# Mutating an antibody Fv against a response regulator receiver domain

The target is a response regulator receiver domain protein from Sutterellaceae.

Target sequence: MEALIRIVDDEETVRNSEIFIFKLAGIPAAAYSSAEEFLAKDDLTVPGCIILDLRMLEMSGLQLQRCLLEKGSDLPIIFLTGHGTVDAAVMALKNGAVDFLQKPAKPERLLEVVKVHLQQNKELRLSKALIQEKINKFERLTDREKEVLREVATGKLNKQIANELNIAEQTVKIHRGNAMHKLGLRSALDASAFLLDIGRVTGDE

Starting Fv, numbered sequentially along each chain: VH: QVQLQESGPGLVKPSETLSLTCAVSGYSITSNYYWGWIRQPPGKGLEWIGSIYGGENTYYNPSLKSRVTISVDTSKNQFSLKLSSVTAADTAVYYCAGIDILDFEKDNWGQGTLVTVSS VL: QSVLTQPPSVSAAPGQKVTISCSGSSSNIGYTLVSWYQQLPGTAPKLLIYDNNKRPSGIPDRFSGSKSGTSATLGITGLQTGDEADYYCGTVTISIEMVFGGGTKLEIK

Structure prediction before any mutation:
Amino acid sequence: MEALIRIVDDEETVRNSEIFIFKLAGIPAAAYSSAEEFLAKDDLTVPGCIILDLRMLEMSGLQLQRCLLEKGSDLPIIFLTGHGTVDAAVMALKNGAVDFLQKPAKPERLLEVVKVHLQQNKELRLSKALIQEKINKFERLTDREKEVLREVATGKLNKQIANELNIAEQTVKIHRGNAMHKLGLRSALDASAFLLDIGRVTGDE
Amino acid sequence: QVQLQESGPGLVKPSETLSLTCAVSGYSITSNYYWGWIRQPPGKGLEWIGSIYGGENTYYNPSLKSRVTISVDTSKNQFSLKLSSVTAADTAVYYCAGIDILDFEKDNWGQGTLVTVSS
Amino acid sequence: QSVLTQPPSVSAAPGQKVTISCSGSSSNIGYTLVSWYQQLPGTAPKLLIYDNNKRPSGIPDRFSGSKSGTSATLGITGLQTGDEADYYCGTVTISIEMVFGGGTKLEIK
Repeated sequence: MEALIRIVDDEETVRNSEIFIFKLAGIPAAAYSSAEEFLAKDDLTVPGCIILDLRMLEMSGLQLQRCLLEKGSDLPIIFLTGHGTVDAAVMALKNGAVDFLQKPAKPERLLEVVKVHLQQNKELRLSKALIQEKINKFERLTDREKEVLREVATGKLNKQIANELNIAEQTVKIHRGNAMHKLGLRSALDASAFLLDIGRVTGDE
Repeated sequence: QVQLQESGPGLVKPSETLSLTCAVSGYSITSNYYWGWIRQPPGKGLEWIGSIYGGENTYYNPSLKSRVTISVDTSKNQFSLKLSSVTAADTAVYYCAGIDILDFEKDNWGQGTLVTVSS
Repeated sequence: QSVLTQPPSVSAAPGQKVTISCSGSSSNIGYTLVSWYQQLPGTAPKLLIYDNNKRPSGIPDRFSGSKSGTSATLGITGLQTGDEADYYCGTVTISIEMVFGGGTKLEIK
């Protein structure tokens, strides 16, 4: 999956200069003249990053940053501006910006920063997809298989689980075997780790 | 379709200034193009002289920078080269060229004009 | 003293194939897309390959390009007498400076 650099800046000469650098490097990029155009036209499901001007007329760069946080976007934001202040930089970083750079940024520095964050966002998106696959497999278990799996993850023996769930020990063994096979798990430790991973995403612990 | 045409004197005396103009048709000189001057001494390779991008940002070959000026006339849709203090070493075919920064397939060259530096 | 290094000449018979190398650095070919130009005698250079390996409309597929690390290669198969020309690699660096190889003369024997 190709990563996309988004350039959001209301100055045409700046947009053109940044686009040129990325095109020369063969890195896919899209430019937007405003925060509103970006929000209307961009596909946030494409991995990548955002190079964002701080001062824009209608919606500022900080306002766009907050909007993206509310939408749950994981795209890293790099601010690039001609008139940054310490207060603006602090607020941008507190809201999760990954860097704050002064214009004009040296091309080598801009490419270096962008390449790091493009790769990190691709890896983050892959990790999230793998966890979602685990969630999907768990949701395909029967209710009994889920119950038995939760008890297996605590280290209980089949007899203990049978008493807890008020079912025959042989029935526990069948559900345990089915659940562990469907999830590709081999031990109670694996089951515990699996449930911990999906619990962090779903809020279950 | 973008077309480029060089014009200027074919003979320049040593120590004088070589001055050339490139007329651009089919596209605006202030748009998404990187406009440049390239020269080729007889029997030798291509040498980039300098370029202008976005109508105002200029870039020059470091070996020539002290003698080169590139400028734009947006009203005439032209860009120009001035090379000061010329010598016989500046005798070459001079090309103007433009590259669309959004589509590098659109890479257009003029036909070239020979400039001879001789007394 | 070209920024990019090319062999001065190559030769081959009609119907054969050749490759032409172009060697640069991390600040040019290592970062940026490479173009190749064909210059027939007495004419302006003509774009032959762009974006490392793409052909403009009208360029036959016996011309190919590739890039690896800081080097680029032009390949020509099915050589024809009309291919006798000078060939240049070029790029625009990350400092927005246009650079060329010294050129390679292709002789068809």

All structures and effects described here come from computer predictions of the complex and its interface, not from measurements.

## The light-chain loops around target L24

The first mutant is heavy I99L + light I96Y. Heavy I99, in CDR-H3, has no consistent contact with the target, while light I96, in CDR-L3, rests against target F20. The pair is predicted to stabilize the complex and becomes the parent sequence. Light Y96 reaches both target F20 and L24, and heavy L99 stays out of contact. Meanwhile, heavy Y53 lets go of target S17, and heavy F104 of target F20. A ring bridging two hydrophobic side chains is a plausible source of the gain, although neither mutation is tested alone.

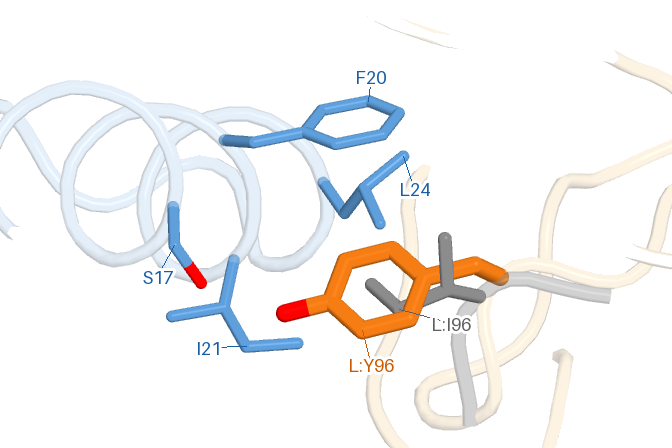
Light I96Y beside target S17, F20, I21 and L24, with the old side chain in gray, the new one in orange and the target residues in blue. Here and below, any dashes link polar atoms that lie close in one sampled model; a bond that most other predictions lack is treated as absent in the text.

Next comes light Y31L + light L33F, both in CDR-L1. Light Y31 lies against target E108 and L111, while light L33 touches target G26 and makes a backbone-to-backbone hydrogen bond with target L24. Predicted affinity falls sharply. Light L31 only grazes the target, light F33 touches target L24 without the hydrogen bond, and the salt bridge from light D51 to target K23 disappears. The bulky phenyl ring may push the loop's backbone out of bonding position.

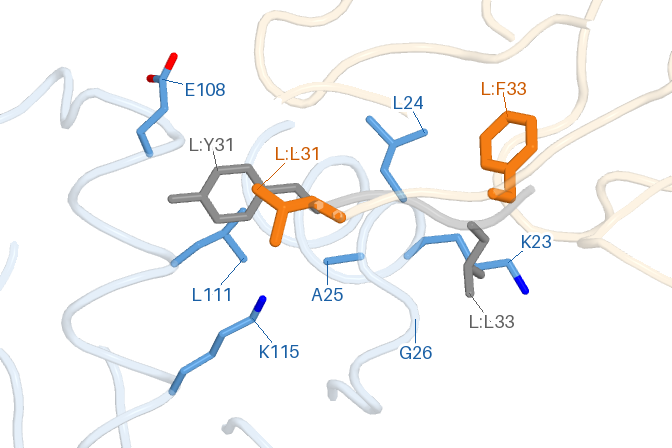
Light Y31L + light L33F with target K23, L24, G26, E108 and L111.

Light T93R + light I94D changes a threonine that brushes target L24 and an isoleucine that sits against target I21 and E108. This is a far poorer predicted binder. The model cannot place it reliably, so there are no new contacts to interpret. An aspartate at light 94 would bring negative charge close to target E108 and remove hydrophobic surface, but the arginine could also be responsible.

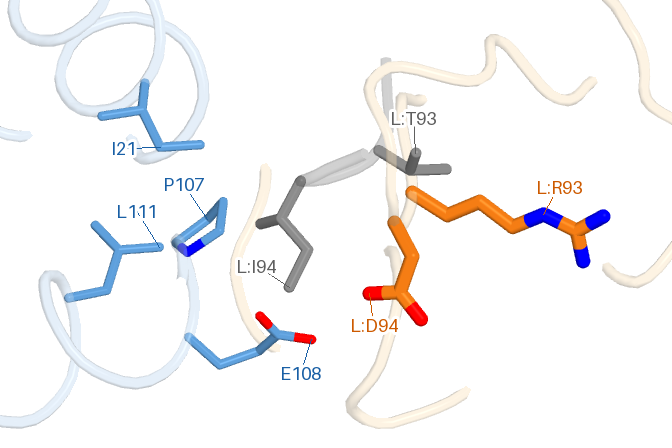
Light T93R + light I94D overlaid on the parent pose, near target I21, P107, E108 and L111.

In light T32P + light Y96F, both original residues touch target L24, and the tyrosine also touches target F20. Predicted binding is about the same, and the parent sequence stays. Light P32 still meets target L24, while light F96 lies against target S17, F20 and I21 in a shifted pose. Heavy N32 gains hydrogen bonds to target E12 and T13, but heavy Y34 and Y53 leave target F20, and heavy Y53 loses its bond to the target N16 backbone. These gains and losses seem to cancel.

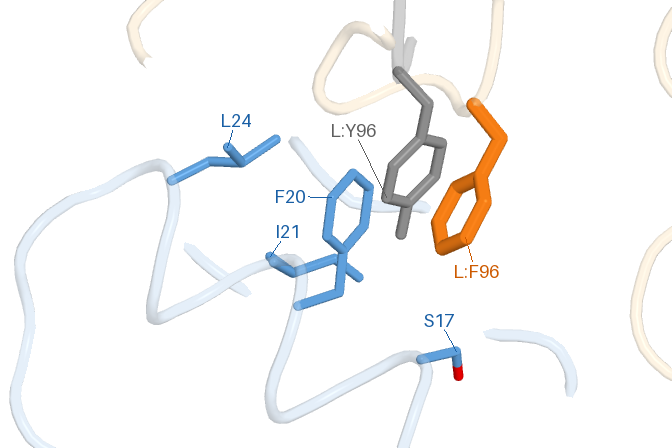
Light Y96F among target S17, F20, I21 and L24.

## Where both chains meet the F20 helix

Heavy Y34F + light L33F removes the hydroxyl from a CDR-H1 ring that contacts target F20, and replaces the leucine whose backbone bonds to target L24. Predicted binding is much weaker, and no dependable pose emerges. Light L33F has now appeared in two large losses, making it the natural suspect, though the missing hydroxyl may matter too.

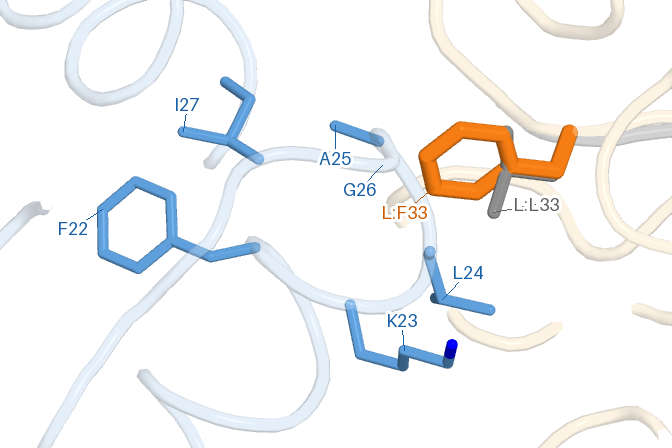
Light L33F overlaid on the parent pose, beside target residues F22 through I27.

Heavy I101W + heavy D103N alters CDR-H3, where the isoleucine leans on target F20 and the aspartate only skims target K23. The pair is predicted to destabilize the complex severely. Heavy W101 still touches target F20, heavy N103 has no lasting contact, and the salt bridge between light D51 and target K23 is lost. Either the larger ring or the removal of negative charge near that lysine could disturb the arrangement.

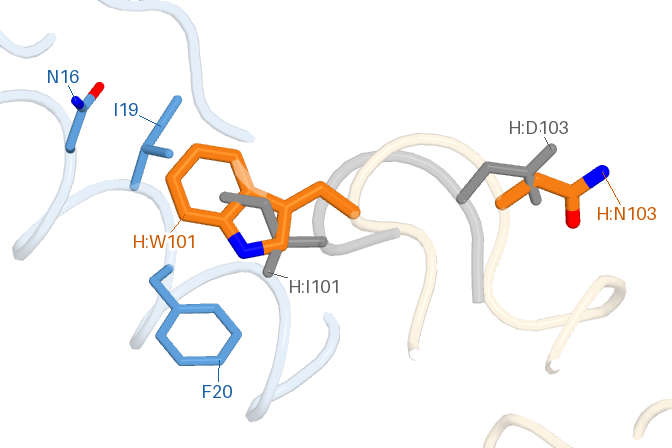
Heavy I101W + heavy D103N with target N16, I19 and F20.

Light T32Q + light Y96I lengthens a side chain touching target L24 and returns the tyrosine spanning target F20 and L24 to its starting identity. Predicted affinity falls steeply, and the Fv has no well-defined position on the target. The starting design does dock with light I96, so the glutamine probably contributes to the damage.

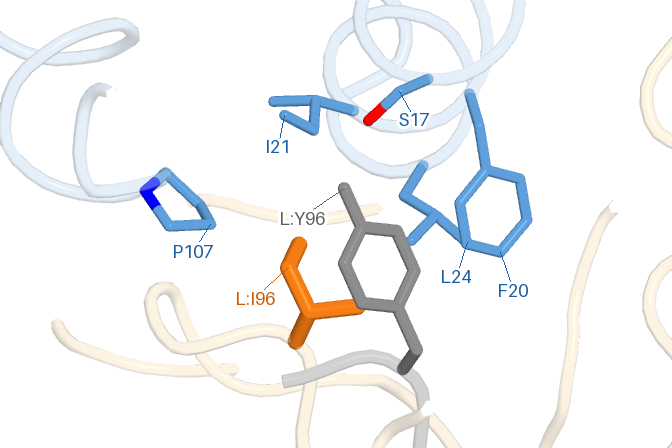
Light Y96I with target S17, F20, I21, L24 and P107.

Light T32Q + light M98R pairs the same mutation beside target L24 with one at a methionine that makes no regular target contact. The result is a much poorer predicted binder, again without a reliable pose. The shared glutamine may be too long and polar for a spot that accepts compact threonine or proline. The arginine could separately upset CDR-L3.

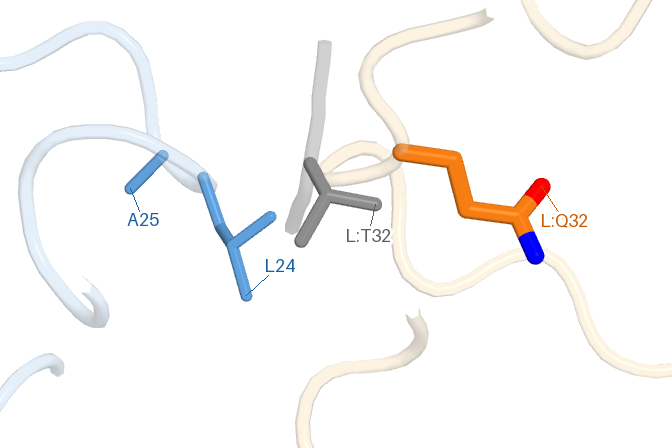
Light T32Q next to target L24 and A25.

Light Y31N + light Y96N puts small amides in place of two rings, the first against target E108 and L111 and the second against target F20 and L24. Predicted binding is far weaker. Light N31 hydrogen-bonds to target K115, and light I94 picks up target P107 and L111, but light N96 retains only target F20. The new contacts apparently cannot make up for the lost aromatic surface.

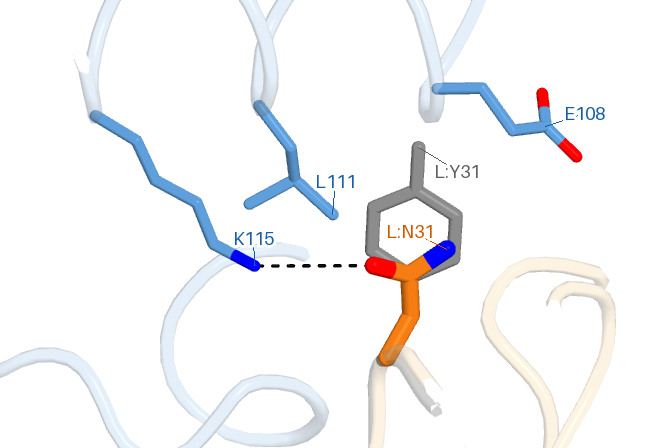
Light Y31N near target E108, L111 and K115.

Heavy Y34F + heavy I101L changes two residues that both press against target F20. Predicted affinity falls a long way, and the pose is too uncertain for contacts to explain why. Both mutants containing heavy Y34F fare badly, so the hydroxyl may have a role, or the branching of heavy I101 may matter for the fit. Even chemically conservative swaps can be costly where several side chains share one target ring.

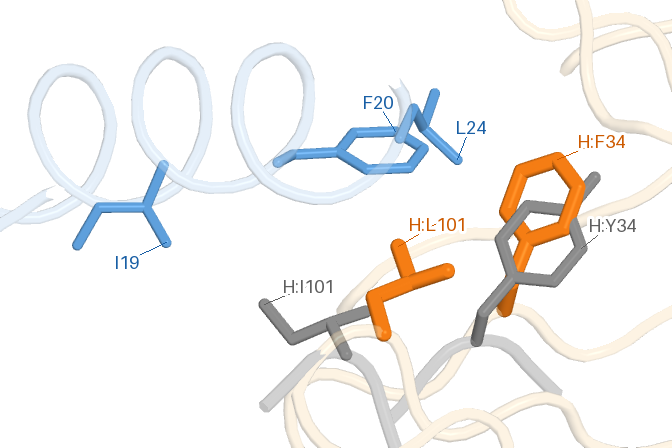
Heavy Y34F + heavy I101L around target I19, F20 and L24.

With heavy D103Y + light Y96Q, the residues replaced are the aspartate at the fringe of target K23 and the tyrosine across target F20 and L24. This mutant is predicted to destabilize the complex greatly. Heavy Y103 finds no steady partner, and light Q96 keeps target F20 but loses target L24, although light I94 gains target P107 and L111. As with asparagine, an amide at light 96 looks like a poor substitute for a ring. However, both mutants that remove heavy D103 also lose heavily, so the cause remains open.

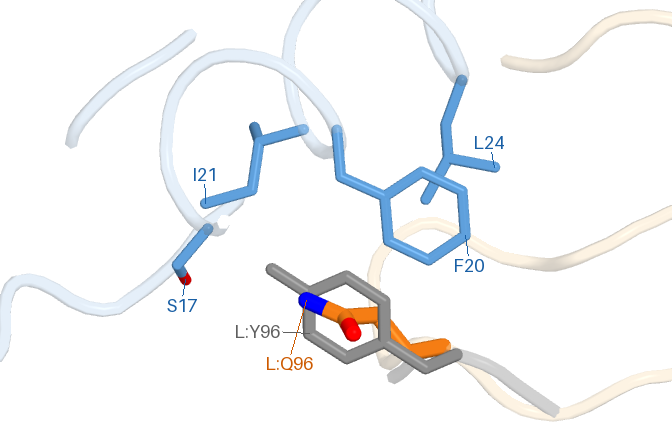
Light Y96Q facing target S17, F20, I21 and L24.

## The interface rim and the patch from target P107 to L111

Heavy N32S + light Y31L replaces an asparagine hydrogen-bonded to target N16 and the tyrosine on target E108 and L111. Predicted affinity is essentially unchanged, so the parent sequence is kept. Heavy S32 loses steady contact, light L31 only brushes target L24, A25 and K115, and light I94 gains target P107. Neither original side chain seems essential, which points further toward light L33F as the problem in its earlier pairing with light Y31L.

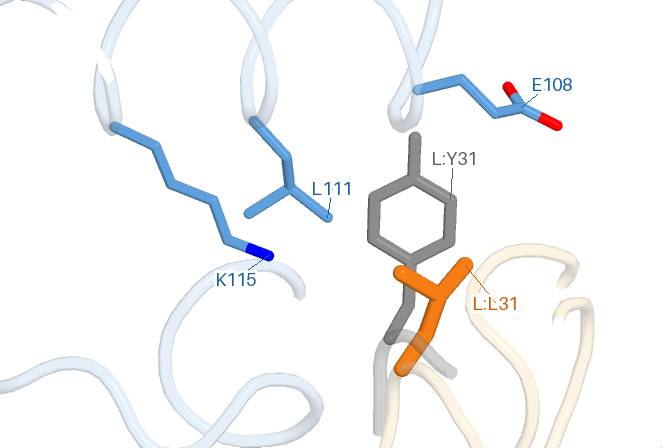
Light Y31L with target E108, L111 and K115.

Heavy F104E + light I94Y changes the ring lying on target K23 and L24, along with the isoleucine on target I21 and E108. Predicted binding is very much weaker, with no trustworthy pose. Glutamate could in principle pair with the lysine, but it would also put a charge against target L24 and give up a broad hydrophobic face. The tyrosine may add a penalty of its own.

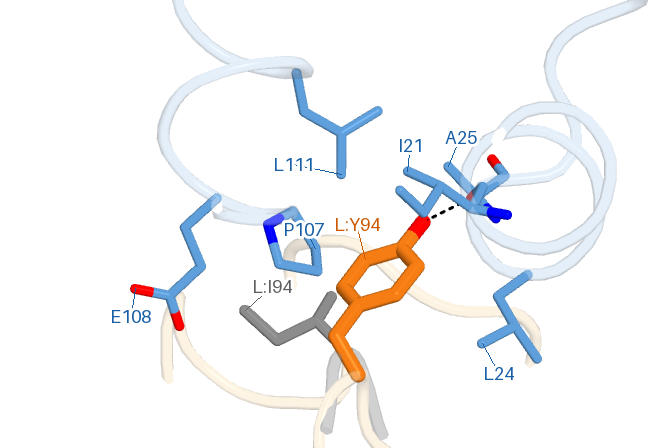
Light I94Y amid target I21, L24, A25, P107, E108 and L111.

In light Y31D + light I94Y, both original residues contact target E108, with light Y31 also on target L111 and light I94 on target I21. This is a far poorer predicted binder. Light Y94 spreads over target L24, A25, P107 and L111, and light L33 gains target K23, while light D31 hardly reaches target L24 and A25. Broader contact is evidently not enough. The aspartate may be repelled by target E108, or the tyrosine may be too bulky to sit comfortably.

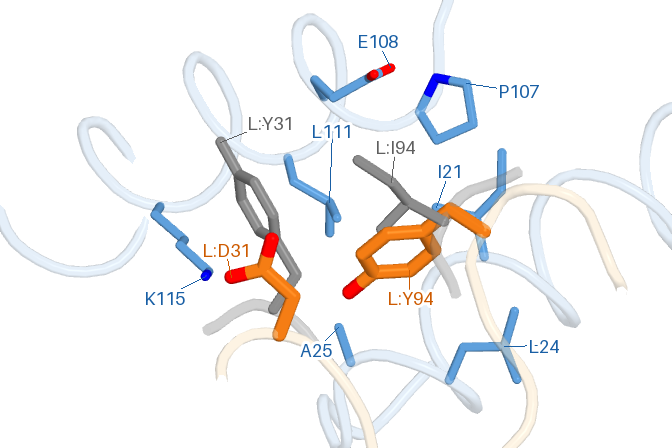
Light Y31D + light I94Y with target L24, A25, P107, E108 and L111.

Light V92T + light I94M introduces a hydroxyl where valine touches target L24, and a flexible chain where isoleucine meets target I21 and E108. Predicted binding holds roughly level, and neither mutation is carried forward. Light T92 keeps its contact, and light M94 reaches target L24, A25, P107, E108 and L111. Threonine's resemblance to valine in shape and methionine's adaptable hydrophobic chain probably explain the tolerance.

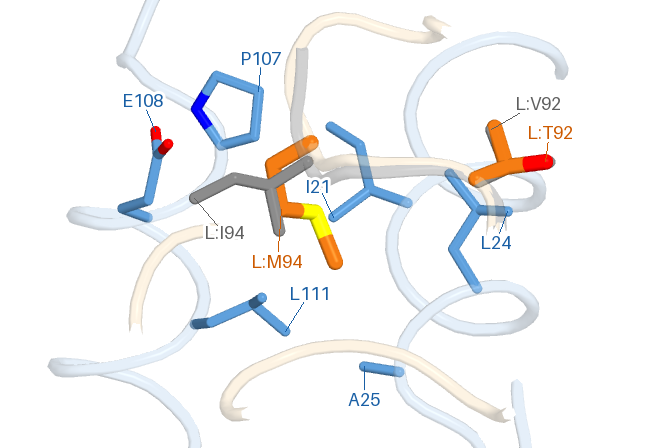
Light V92T + light I94M beside target I21, L24, A25, P107, E108 and L111.

Light L33I + light I94L swaps each residue for its isomer. Light L33 touches target G26 and bonds to the target L24 backbone, while light I94 contacts target I21 and E108. Predicted affinity rises, and this mutant becomes the parent sequence. Light I33 preserves the hydrogen bond and now rests on target L24 itself. Light L94 covers target P107, E108 and L111, and heavy F104 regains target F20. Moving the branch points likely improves the fit without adding bulk, though the credit cannot be divided between the mutations.

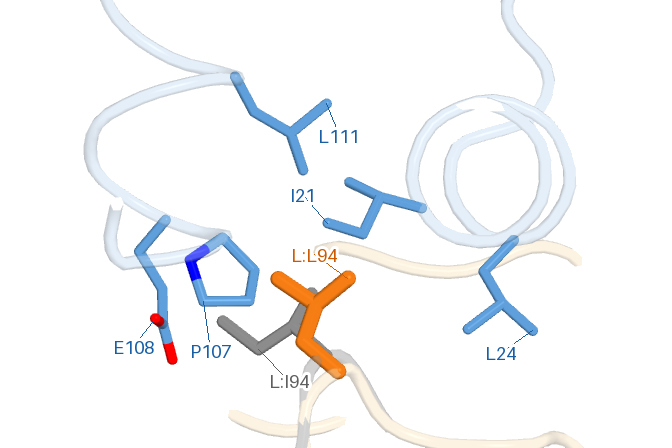
Light I94L with target I21, L24, P107, E108 and L111.

Light L94I + light Y96F reverts the leucine on target P107, E108 and L111 and removes the hydroxyl from the ring on target F20 and L24. Predicted binding is weaker, so the parent sequence stands. Light I94 touches the same residues as the leucine, light F96 adds target S17 and I21, and heavy Y53 gains contact with the target at N16. These contacts do not explain the loss. Since light Y96F appears earlier in a neutral pair, the reversion is the likelier cause, but the backgrounds differ.

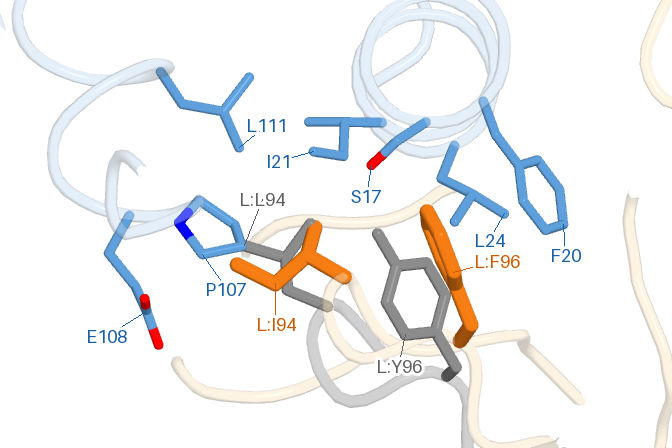
Light L94I + light Y96F with target F20, I21, L24, P107, E108 and L111.

## The whole interface

The best design carries heavy I99L + light L33I + light I94L + light I96Y. It is a better predicted binder than the starting Fv, and its interface is modelled with moderate confidence.

Final sequence: VH: QVQLQESGPGLVKPSETLSLTCAVSGYSITSNYYWGWIRQPPGKGLEWIGSIYGGENTYYNPSLKSRVTISVDTSKNQFSLKLSSVTAADTAVYYCAGLDILDFEKDNWGQGTLVTVSS VL: QSVLTQPPSVSAAPGQKVTISCSGSSSNIGYTIVSWYQQLPGTAPKLLIYDNNKRPSGIPDRFSGSKSGTSATLGITGLQTGDEADYYCGTVTLSYEMVFGGGTKLEIK

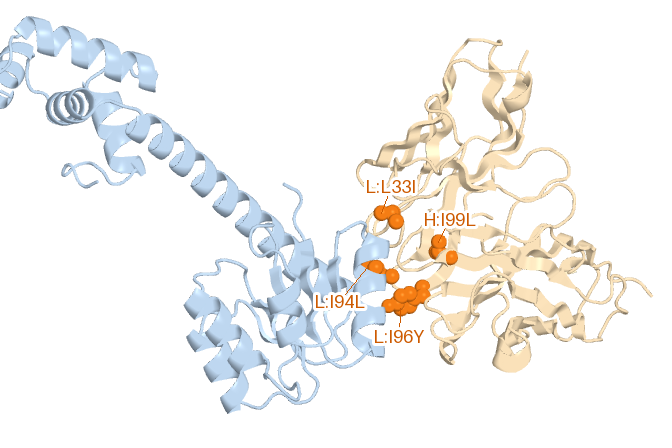
The whole final complex, with the target in pale blue, the Fv in pale orange and the side chains that differ from the start as orange spheres.

The predictions favor a binder that surrounds target F20 and L24 with hydrophobic and aromatic side chains. Heavy Y34, Y53 and I101 gather around target F20, compact light T32, I33 and V92 meet target L24, and the rings of heavy F104 and light Y96 bridge the two. Beside this core, the patch at target P107, E108 and L111 suits a medium-sized nonpolar residue at light 94, with leucine in the best design.

The polar contacts that appear most worth preserving are the backbone hydrogen bond from light 33 to target L24, which both leucine and isoleucine support, and the salt bridge from light D51 to target K23. Heavy Y53 and N32 also hydrogen-bond to target N16. The rim allows some freedom, since serine at heavy 32 and leucine at light 31 are tolerated together.

Because every mutant carries two mutations, advice on single positions is inference. With that limit, the predictions argue against phenylalanine at light 33, glutamine at light 32, aspartate or asparagine at light 31, aspartate or tyrosine at light 94, and amides at light 96. They favor leaving heavy Y34, I101, D103 and F104 alone, keeping a ring at light 96, and refining the hydrophobic fit through shape rather than extra charge.